# Antibody Fv design against the core-binding (CB) domain-containing protein of Caldanaerobacter subterraneus

Target sequence: MSKIRNISSITAKTVIDMKALLEEFLLVKEADRLSPRTLKDYRYHIEKFIEFLGLNYPTYQQIRIALLKYLSASSSFSVNSF

Starting Fv, with heavy (HC) and light (LC) chains each numbered sequentially: VH: QVQLVQSGAEVKKPGSSVKVSCKASGYTFTNHFTHWVRQAPGQGLEWMGWIYPRYGSTQYNEKFKGRVTITADKSTSTAYMELSSLRSEDTAVYYCARSGNGSLYWGQGTTVTVSS VL: DIQMTQSPSSLSASVGDRVTITCKASQNVGRFLAWYQQKPGKAPKSLISSASILQSGVPSRFSGSGSGTDFTLTISSLQPEDFATYFCQQDNDPTPTFGQGTKVEIK

Computed backbone of the complex, before any changes:
Amino acid sequence: MSKIRNISSITAKTVIDMKALLEEFLLVKEADRLSPRTLKDYRYHIEKFIEFLGLNYPTYQQIRIALLKYLSASSSFSVNSF
Amino acid sequence: QVQLVQSGAEVKKPGSSVKVSCKASGYTFTNHFTHWVRQAPGQGLEWMGWIYPRYGSTQYNEKFKGRVTITADKSTSTAYMELSSLRSEDTAVYYCARSGNGSLYWGQGTTVTVSS
Amino acid sequence: DIQMTQSPSSLSASVGDRVTITCKASQNVGRFLAWYQQKPGKAPKSLISSASILQSGVPSRFSGSGSGTDFTLTISSLQPEDFATYFCQQDNDPTPTFGQGTKVEIK
């Protein structure tokens, strides 16, 4: 049994816990002293994207494809965010 | 195929509570926000709140200030809205609605009449 | 909260008329705006999402335009089944809000 997995193989198969990522993101932003209103806005918009994605444990590529589709459908959304 | 089926009409006295159910089918219930919106006779639409059942997050219209509670039972794919301390001005049709694709998809409505 | 104001509150029109309904937001909502049709005694029905995207099964005579604060719903040739009340709704922030509605009646 191989003790060391190939790095590129690990990265391609790695799933992302979207709930954990959301909560970590908000914790970092709270530590940056963002207002409760701004944190609520971030949570809402990220949960709306997760609703669109429909997956709780996507791969990186699934997130990327979904984000491109989401931004296409809501062109003003991407401009407002960054 | 997507359906939201609400519980039947209710007649209530002032000061009591009402709990309306919304049974979802034809989609993955936990993947979508469920909203509650009411409409008094001859009036417009008034948003009451939402729940995102996947994470249990909620948001409420401050107008109702603790009189409204929105819950979800994931095992039955059913959302609930409870409104307490009822007043005559709470007489309305209460709708649940699933969010998705930038829009809302509505249940049939539940008439709640509050009269002394 | 973002206030949504529709104009007009009501209008009378004949079959075949071009009908235009406007919706103004009190602050920038980007393209996070939906339109609904409601007939008496029935739940609202989704017409348009993201300001301009027609929903499945909605006739092509319906169109939406705008972004930011000013939005328009247009019915290019009014049909008998289009006599209803129309609502706009913003979805830009965690507290969605609706316009007061526009009733389209037979002249």

All structures and effects on binding described here are computed predictions, not measurements.

## HC R54→W and HC S99→D

HC R54 in CDR-H2 grazes target I50 and N56, while HC S99 in CDR-H3 hydrogen-bonds to target E51. The variant heavily underperforms its parent, the starting design, in silico and is dropped. No reliable pose emerges. Aspartate may repel E51, though the bulky tryptophan could also contribute.

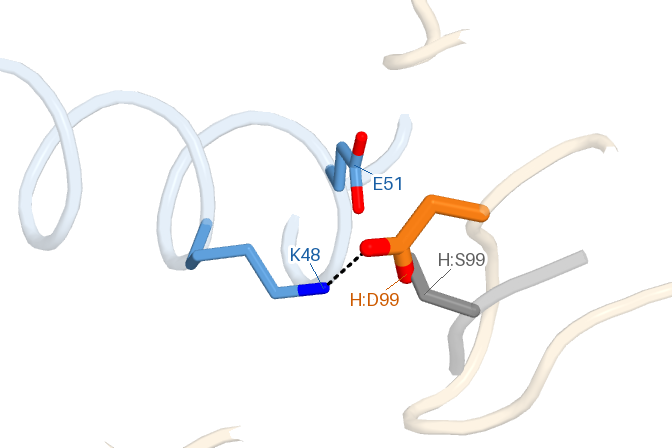
HC S99→D, with the old side chain gray, the new one orange, and target K48 and E51 blue. Only one of the repeated predictions is pictured each time, with dashes for its possible hydrogen bonds; the discussion ignores those that don't recur across predictions.

## HC G100→T and LC D91→F

HC G100 lightly touches target E51, and LC D91 in CDR-L3 forms a salt bridge with target K48. In silico, the parent outperforms this pair by far and is retained. The variant cannot be placed confidently, plausibly because phenylalanine leaves K48 without its countercharge.

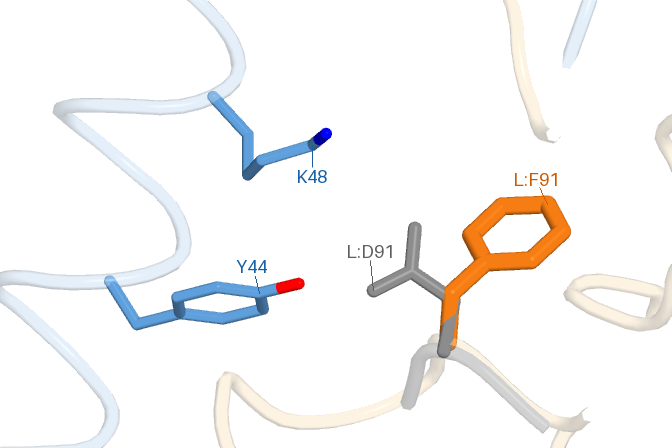
LC D91→F, overlaid on the parent's pose, near target Y44 and K48.

## HC T58→E and LC F32→N

HC T58 in CDR-H2 has no persistent target contact, and LC F32 in CDR-L1 only brushes target S74. This variant outperforms the parent in silico and takes its place. Neither new residue engages the target steadily, so the contacts do not explain the gain.

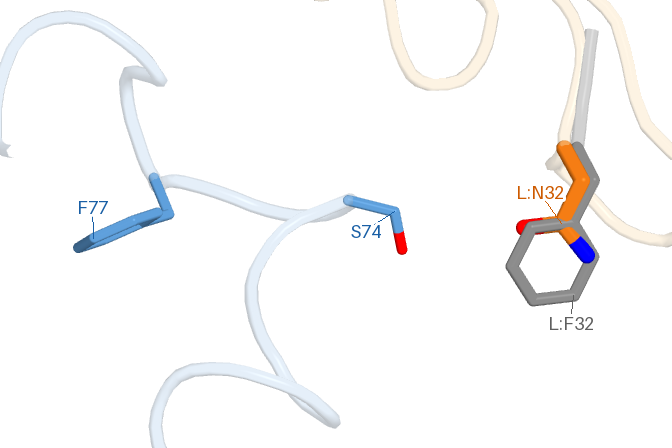
LC F32→N beside target S74 and F77.

## HC N31→G and HC F33→L

In CDR-H1, HC N31 skims target E51, G54 and N56. HC F33 rests against target Y44, E47, K48 and E51, and its backbone hydrogen-bonds to E51. The replacements underperform severely in silico and are discarded. The pose is uncertain; leucine may cover this helix face less well than a flat ring, and glycine may loosen the loop.

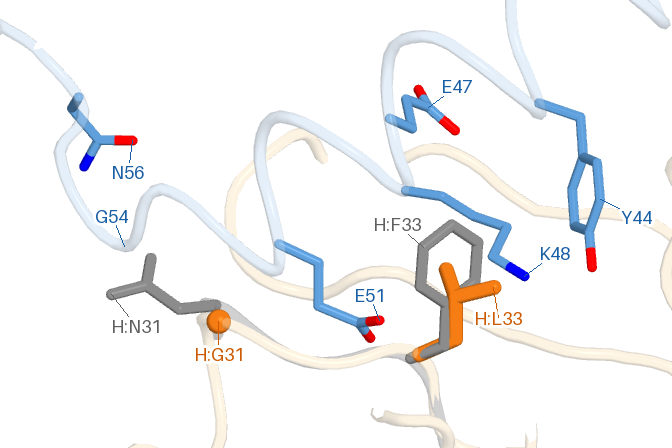
HC F33→L and N31→G with target Y44, E47, K48, E51, G54 and N56.

## HC F33→N and LC D93→N

HC F33 covers the target helix from Y44 to E51, whereas LC D93 just reaches Y44. The variant underperforms by a wide margin in silico, so the parent stays. No dependable pose is found. A small polar amide probably cannot replace the ring's packing surface.

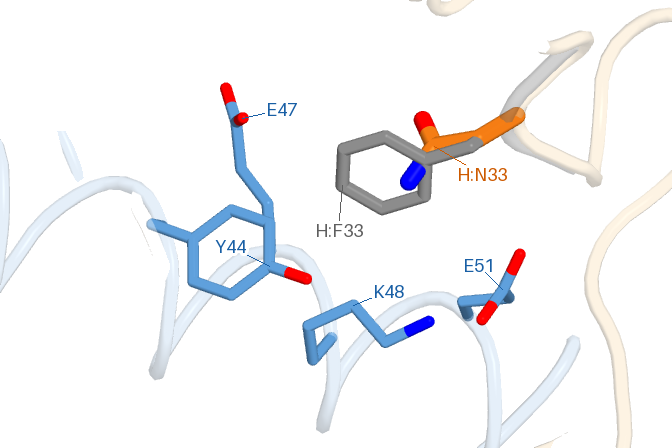
HC F33→N, overlaid on the parent's pose, with target Y44, E47, K48 and E51.

## LC D91→E and LC D93→W

In this parent, LC D91 only grazes target Y44 and K48, and LC D93 grazes Y44. The pair greatly underperforms in silico and is set aside. Without a credible pose the cause is unclear, but either larger side chain could crowd CDR-L3 against the helix.

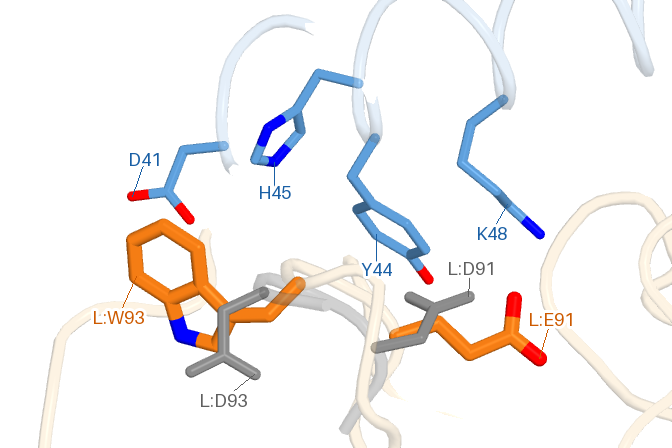
LC D93→W and D91→E, overlaid on the parent's pose, with target D41, Y44, H45 and K48.

## HC R54→N and HC Y55→K

HC R54 lies against target N56 and hydrogen-bonds to it. HC Y55 nestles among target K19, L22, E47 and I50, bonding to the K19 backbone. The parent outperforms the variant in silico and is kept. HC N54 preserves the N56 bond, while HC K55 contacts K19 and forms a salt bridge with target E23. That charge pair apparently cannot repay the lost packing against L22, E47 and I50.

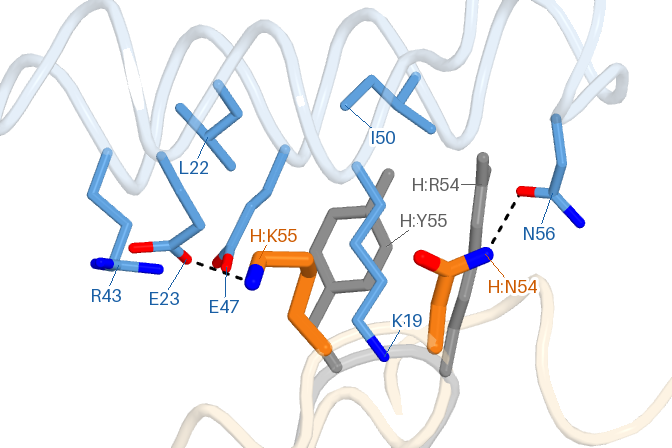
HC Y55→K and R54→N among target K19, L22, E23, E47, I50 and N56.

## HC F33→L and HC Y52→I

HC F33 spans target Y44, E47, K48 and E51, and HC Y52 leans on E47. Replacing both rings yields a variant that underperforms sharply in silico and is dropped. Its pose is unresolved. Leucine at HC 33 again accompanies a large loss and is the likelier cause, although it is not tested alone.

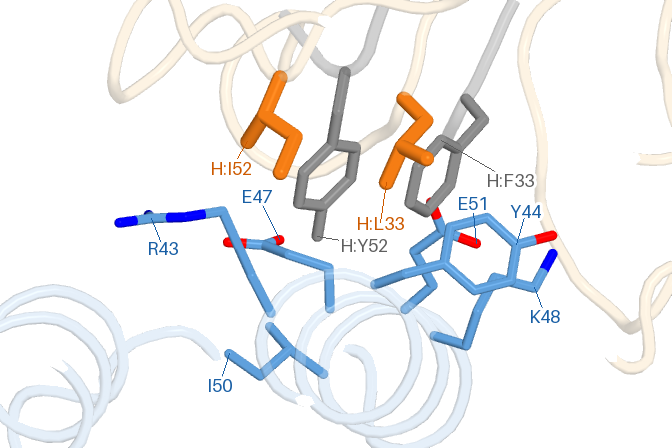
HC F33→L and Y52→I facing target R43, Y44, E47, K48, I50 and E51.

## LC R31→L and LC Q55→D

LC R31 brushes target S74, while LC Q55 in CDR-L2 makes no lasting contact. In silico the variant underperforms, leaving the parent in place. Neither new residue holds a contact, but the pose moves and HC H32 loses its packing against target E51. The more negative light chain may alter how the Fv settles.

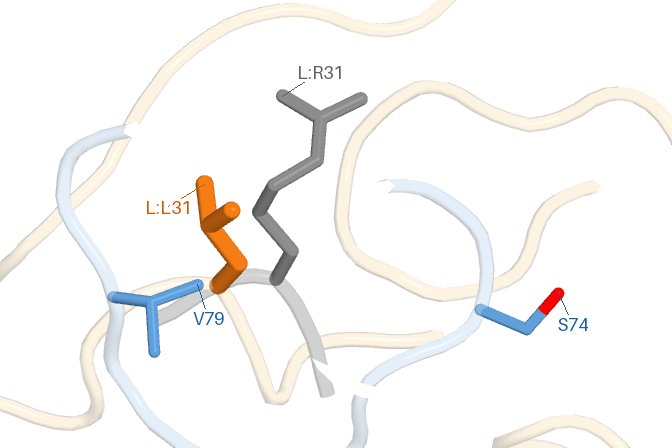
LC R31→L near target S74 and V79.

## HC F33→W and HC S57→N

HC F33 sits on target Y44, E47, K48 and E51, and HC S57 hydrogen-bonds to E47. This combination strongly underperforms in silico and is not kept. Both new side chains retain those partners, and LC N32 and the LC D91 backbone gain hydrogen bonds to target K48. However, HC H32, W50 and R54 lose their packing against target E51, Y44 and N56, respectively. The larger indole may push its neighbours away from the surface.

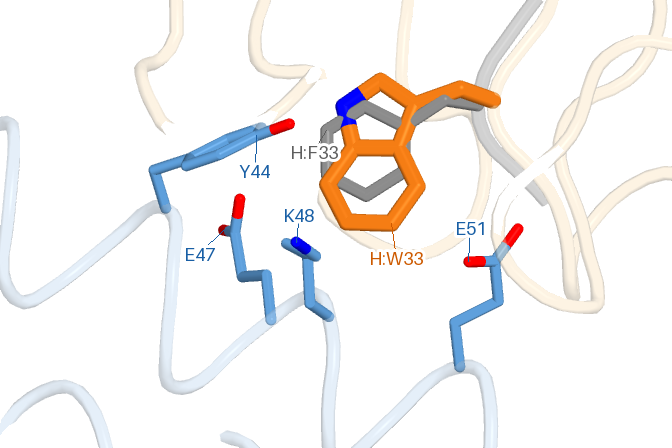
HC F33→W against target Y44, E47, K48 and E51.

## LC I53→L and LC S56→N

In CDR-L2, LC I53 contacts target V79, and LC S56 has no steady partner. The variant roughly matches the parent in silico and is not adopted. Neither new residue engages the target, suggesting that the V79 contact is dispensable.

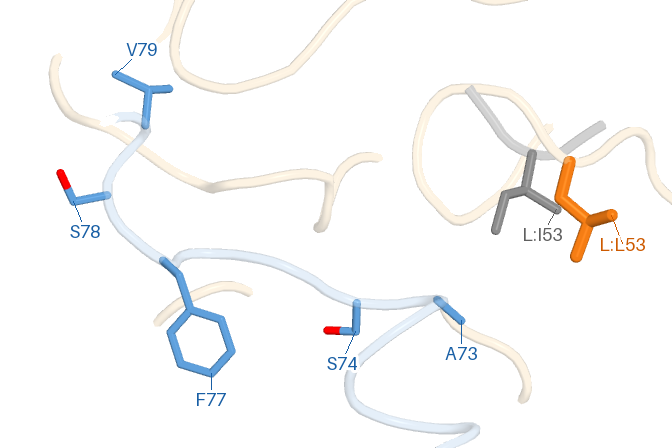
LC I53→L near target A73, S74, F77, S78 and V79.

## HC Y55→K and LC S56→G

HC Y55 fills the patch formed by target K19, L22, E47 and I50, while LC S56 lacks a stable contact. The parent far outperforms this variant in silico and remains. No convincing pose results. Losing the tyrosine ring probably matters again, but the contacts cannot say why the loss is larger here.

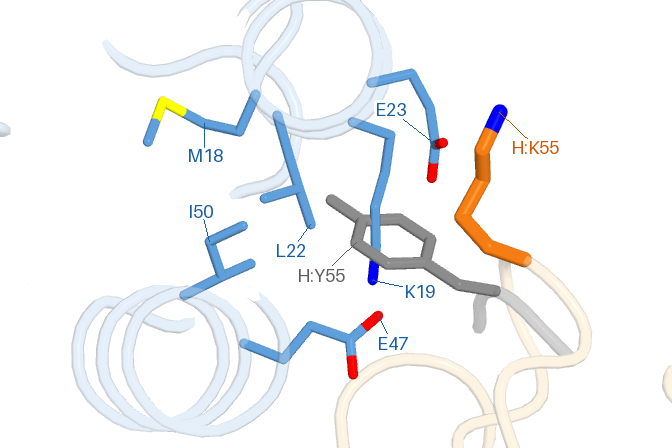
HC Y55→K among target M18, K19, L22, E23, E47 and I50.

## HC S99→P and LC S56→F

HC S99 hydrogen-bonds to target E51, and LC S56 has no regular partner. In silico these replacements underperform drastically, and neither is kept. The complex has no trustworthy pose. Proline could distort CDR-H3 by restricting its backbone, though the phenylalanine's share is unknown.

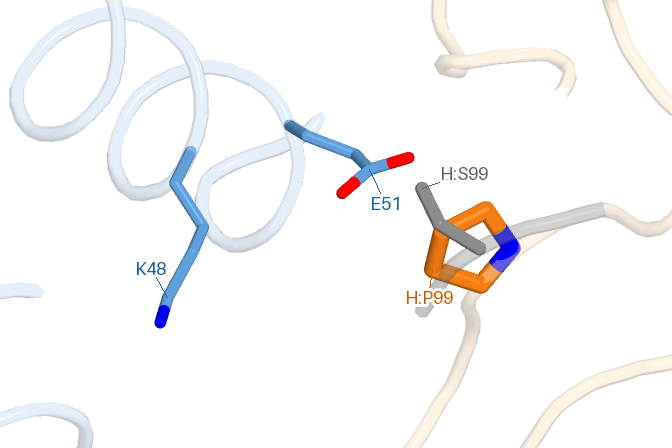
HC S99→P beside target K48 and E51.

## HC W50→K and LC I53→L

HC W50 in CDR-H2 presses against target Y44, and LC I53 against target V79. The variant is discarded after heavily underperforming in silico. It has no well-defined pose. Since LC I53→L is tolerated in an earlier variant, the likely cause is trading the aromatic surface beside Y44 for a flexible, charged side chain.

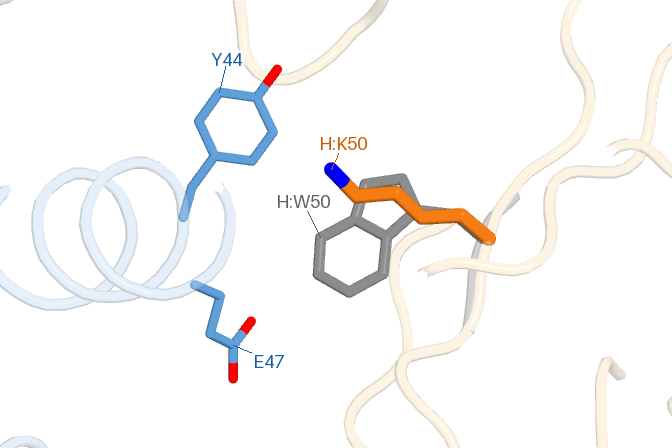
HC W50→K with target Y44 and E47.

## LC I53→Y and LC S56→N

LC I53 lies against target V79, while LC S56 holds no contact. Performance in silico is about level, and the parent stays. Neither new residue finds a steady partner, though LC R31 now meets target S75. This edge of the interface again appears permissive.

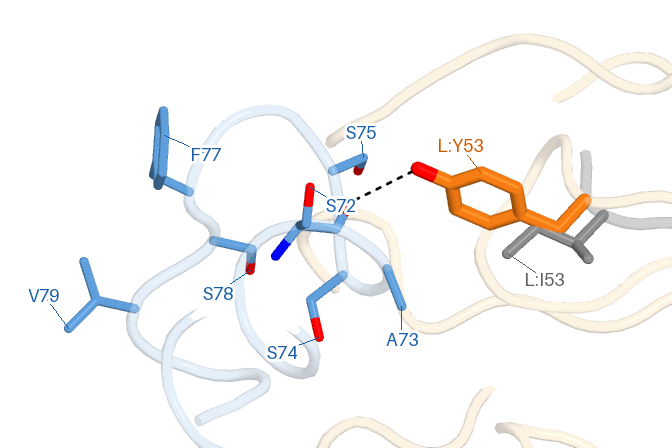
LC I53→Y near target S74, S75, F77 and V79.

## HC N101→Y and LC P94→I

HC N101 grazes target F82, and LC P94 rests on target K40, D41 and Y44. The variant performs on a par with the parent in silico and is not carried forward. HC Y101 has no stable contact, while LC I94 still covers K40 and Y44. LC R31 gains packing against target S75 and the LC D93 backbone bonds to Y44, perhaps offsetting the lost packing of HC H32 against target E51.

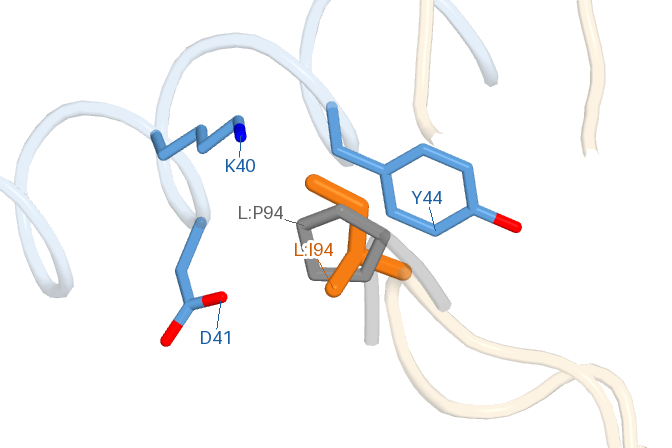
LC P94→I against target K40, D41 and Y44.

## HC Y52→M and HC G100→N

HC Y52 leans on target E47, and HC G100 skims target E51. Together the replacements outperform the parent in silico, and both are carried forward. The new residues touch those same partners only lightly, but the backbones of HC R54 and LC D91 gain hydrogen bonds to target K19 and K48, respectively. The benefit may come from the loops resettling, and neither replacement can be credited alone.

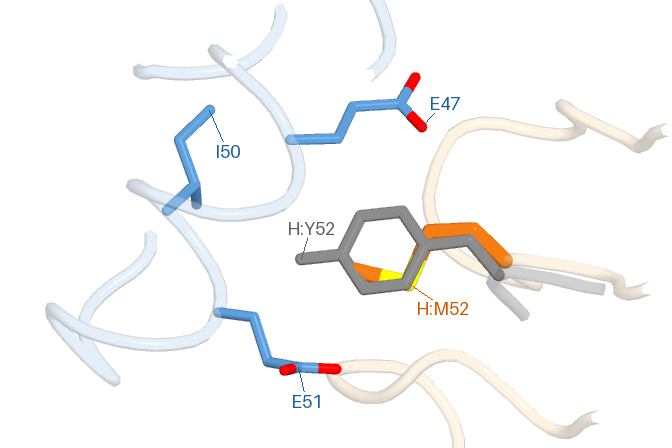
HC Y52→M beside target E47, I50 and E51.

## HC R54→G and HC S99→G

HC R54 packs against and hydrogen-bonds to target N56, and its backbone bonds to target K19. HC S99 hydrogen-bonds to target E51. In silico the variant outperforms the parent and replaces it. HC G54 and G99 merely brush K19 and E51, respectively. HC T30 takes over from HC N31 in bonding to N56, while N31 settles against target G54 and bonds to its backbone. HC F33 loses its packing against E51, and HC Y55 against target L22. Removing side chains may give CDR-H1 room to fit the target loop.

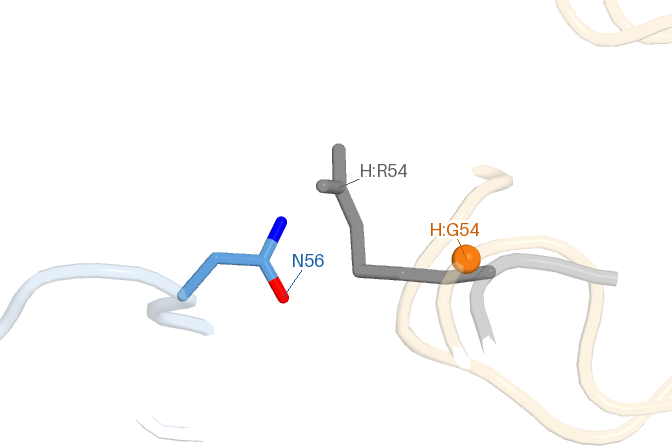
HC R54→G near target N56.

## The resulting design

The best design combines HC Y52→M, R54→G, T58→E, S99→G and G100→N with LC F32→N. It far outperforms the starting Fv in silico, and its interface is predicted with confidence.

Final sequence: VH: QVQLVQSGAEVKKPGSSVKVSCKASGYTFTNHFTHWVRQAPGQGLEWMGWIMPGYGSEQYNEKFKGRVTITADKSTSTAYMELSSLRSEDTAVYYCARGNNGSLYWGQGTTVTVSS VL: DIQMTQSPSSLSASVGDRVTITCKASQNVGRNLAWYQQKPGKAPKSLISSASILQSGVPSRFSGSGSGTDFTLTISSLQPEDFATYFCQQDNDPTPTFGQGTKVEIK

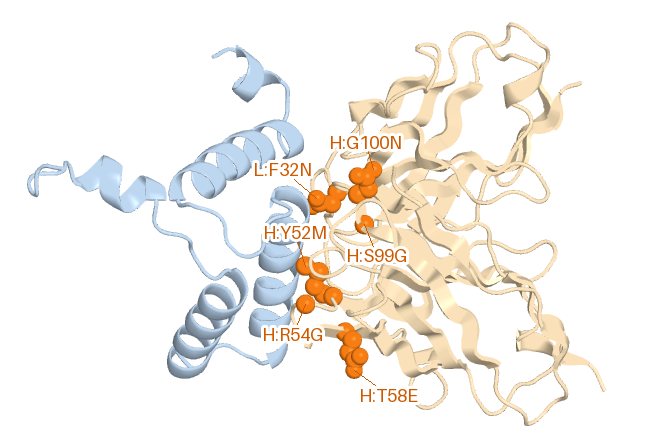
The final complex, with the target pale blue, the binder pale orange and side chains that differ from the start as orange spheres.

## What this target wants from a binder

The predictions favor aromatic packing on the target helix from Y44 to E51. That means phenylalanine at HC 33, tryptophan at HC 50 against Y44, and tyrosine at HC 55 reaching target M18, K19, I50 and N56. Polar partners surround these rings: HC S57 bonds to target E47, LC D91 pairs with target K48, and HC T30 and N31 meet the target loop at N56 and G54.

The favored combinations put methionine at HC 52 with asparagine at HC 100, glycine at both HC 54 and 99, and glutamate at HC 58 with asparagine at LC 32. Their benefits seem largely indirect. LC 53, LC 94 and HC 101 appear tolerant of the replacements tried.

The predictions disfavor leucine, asparagine or tryptophan at HC 33, lysine at HC 50 or 55, aspartate or proline at HC 99, and larger residues at LC 91. Because every replacement comes in a pair, these single-position preferences remain inferences.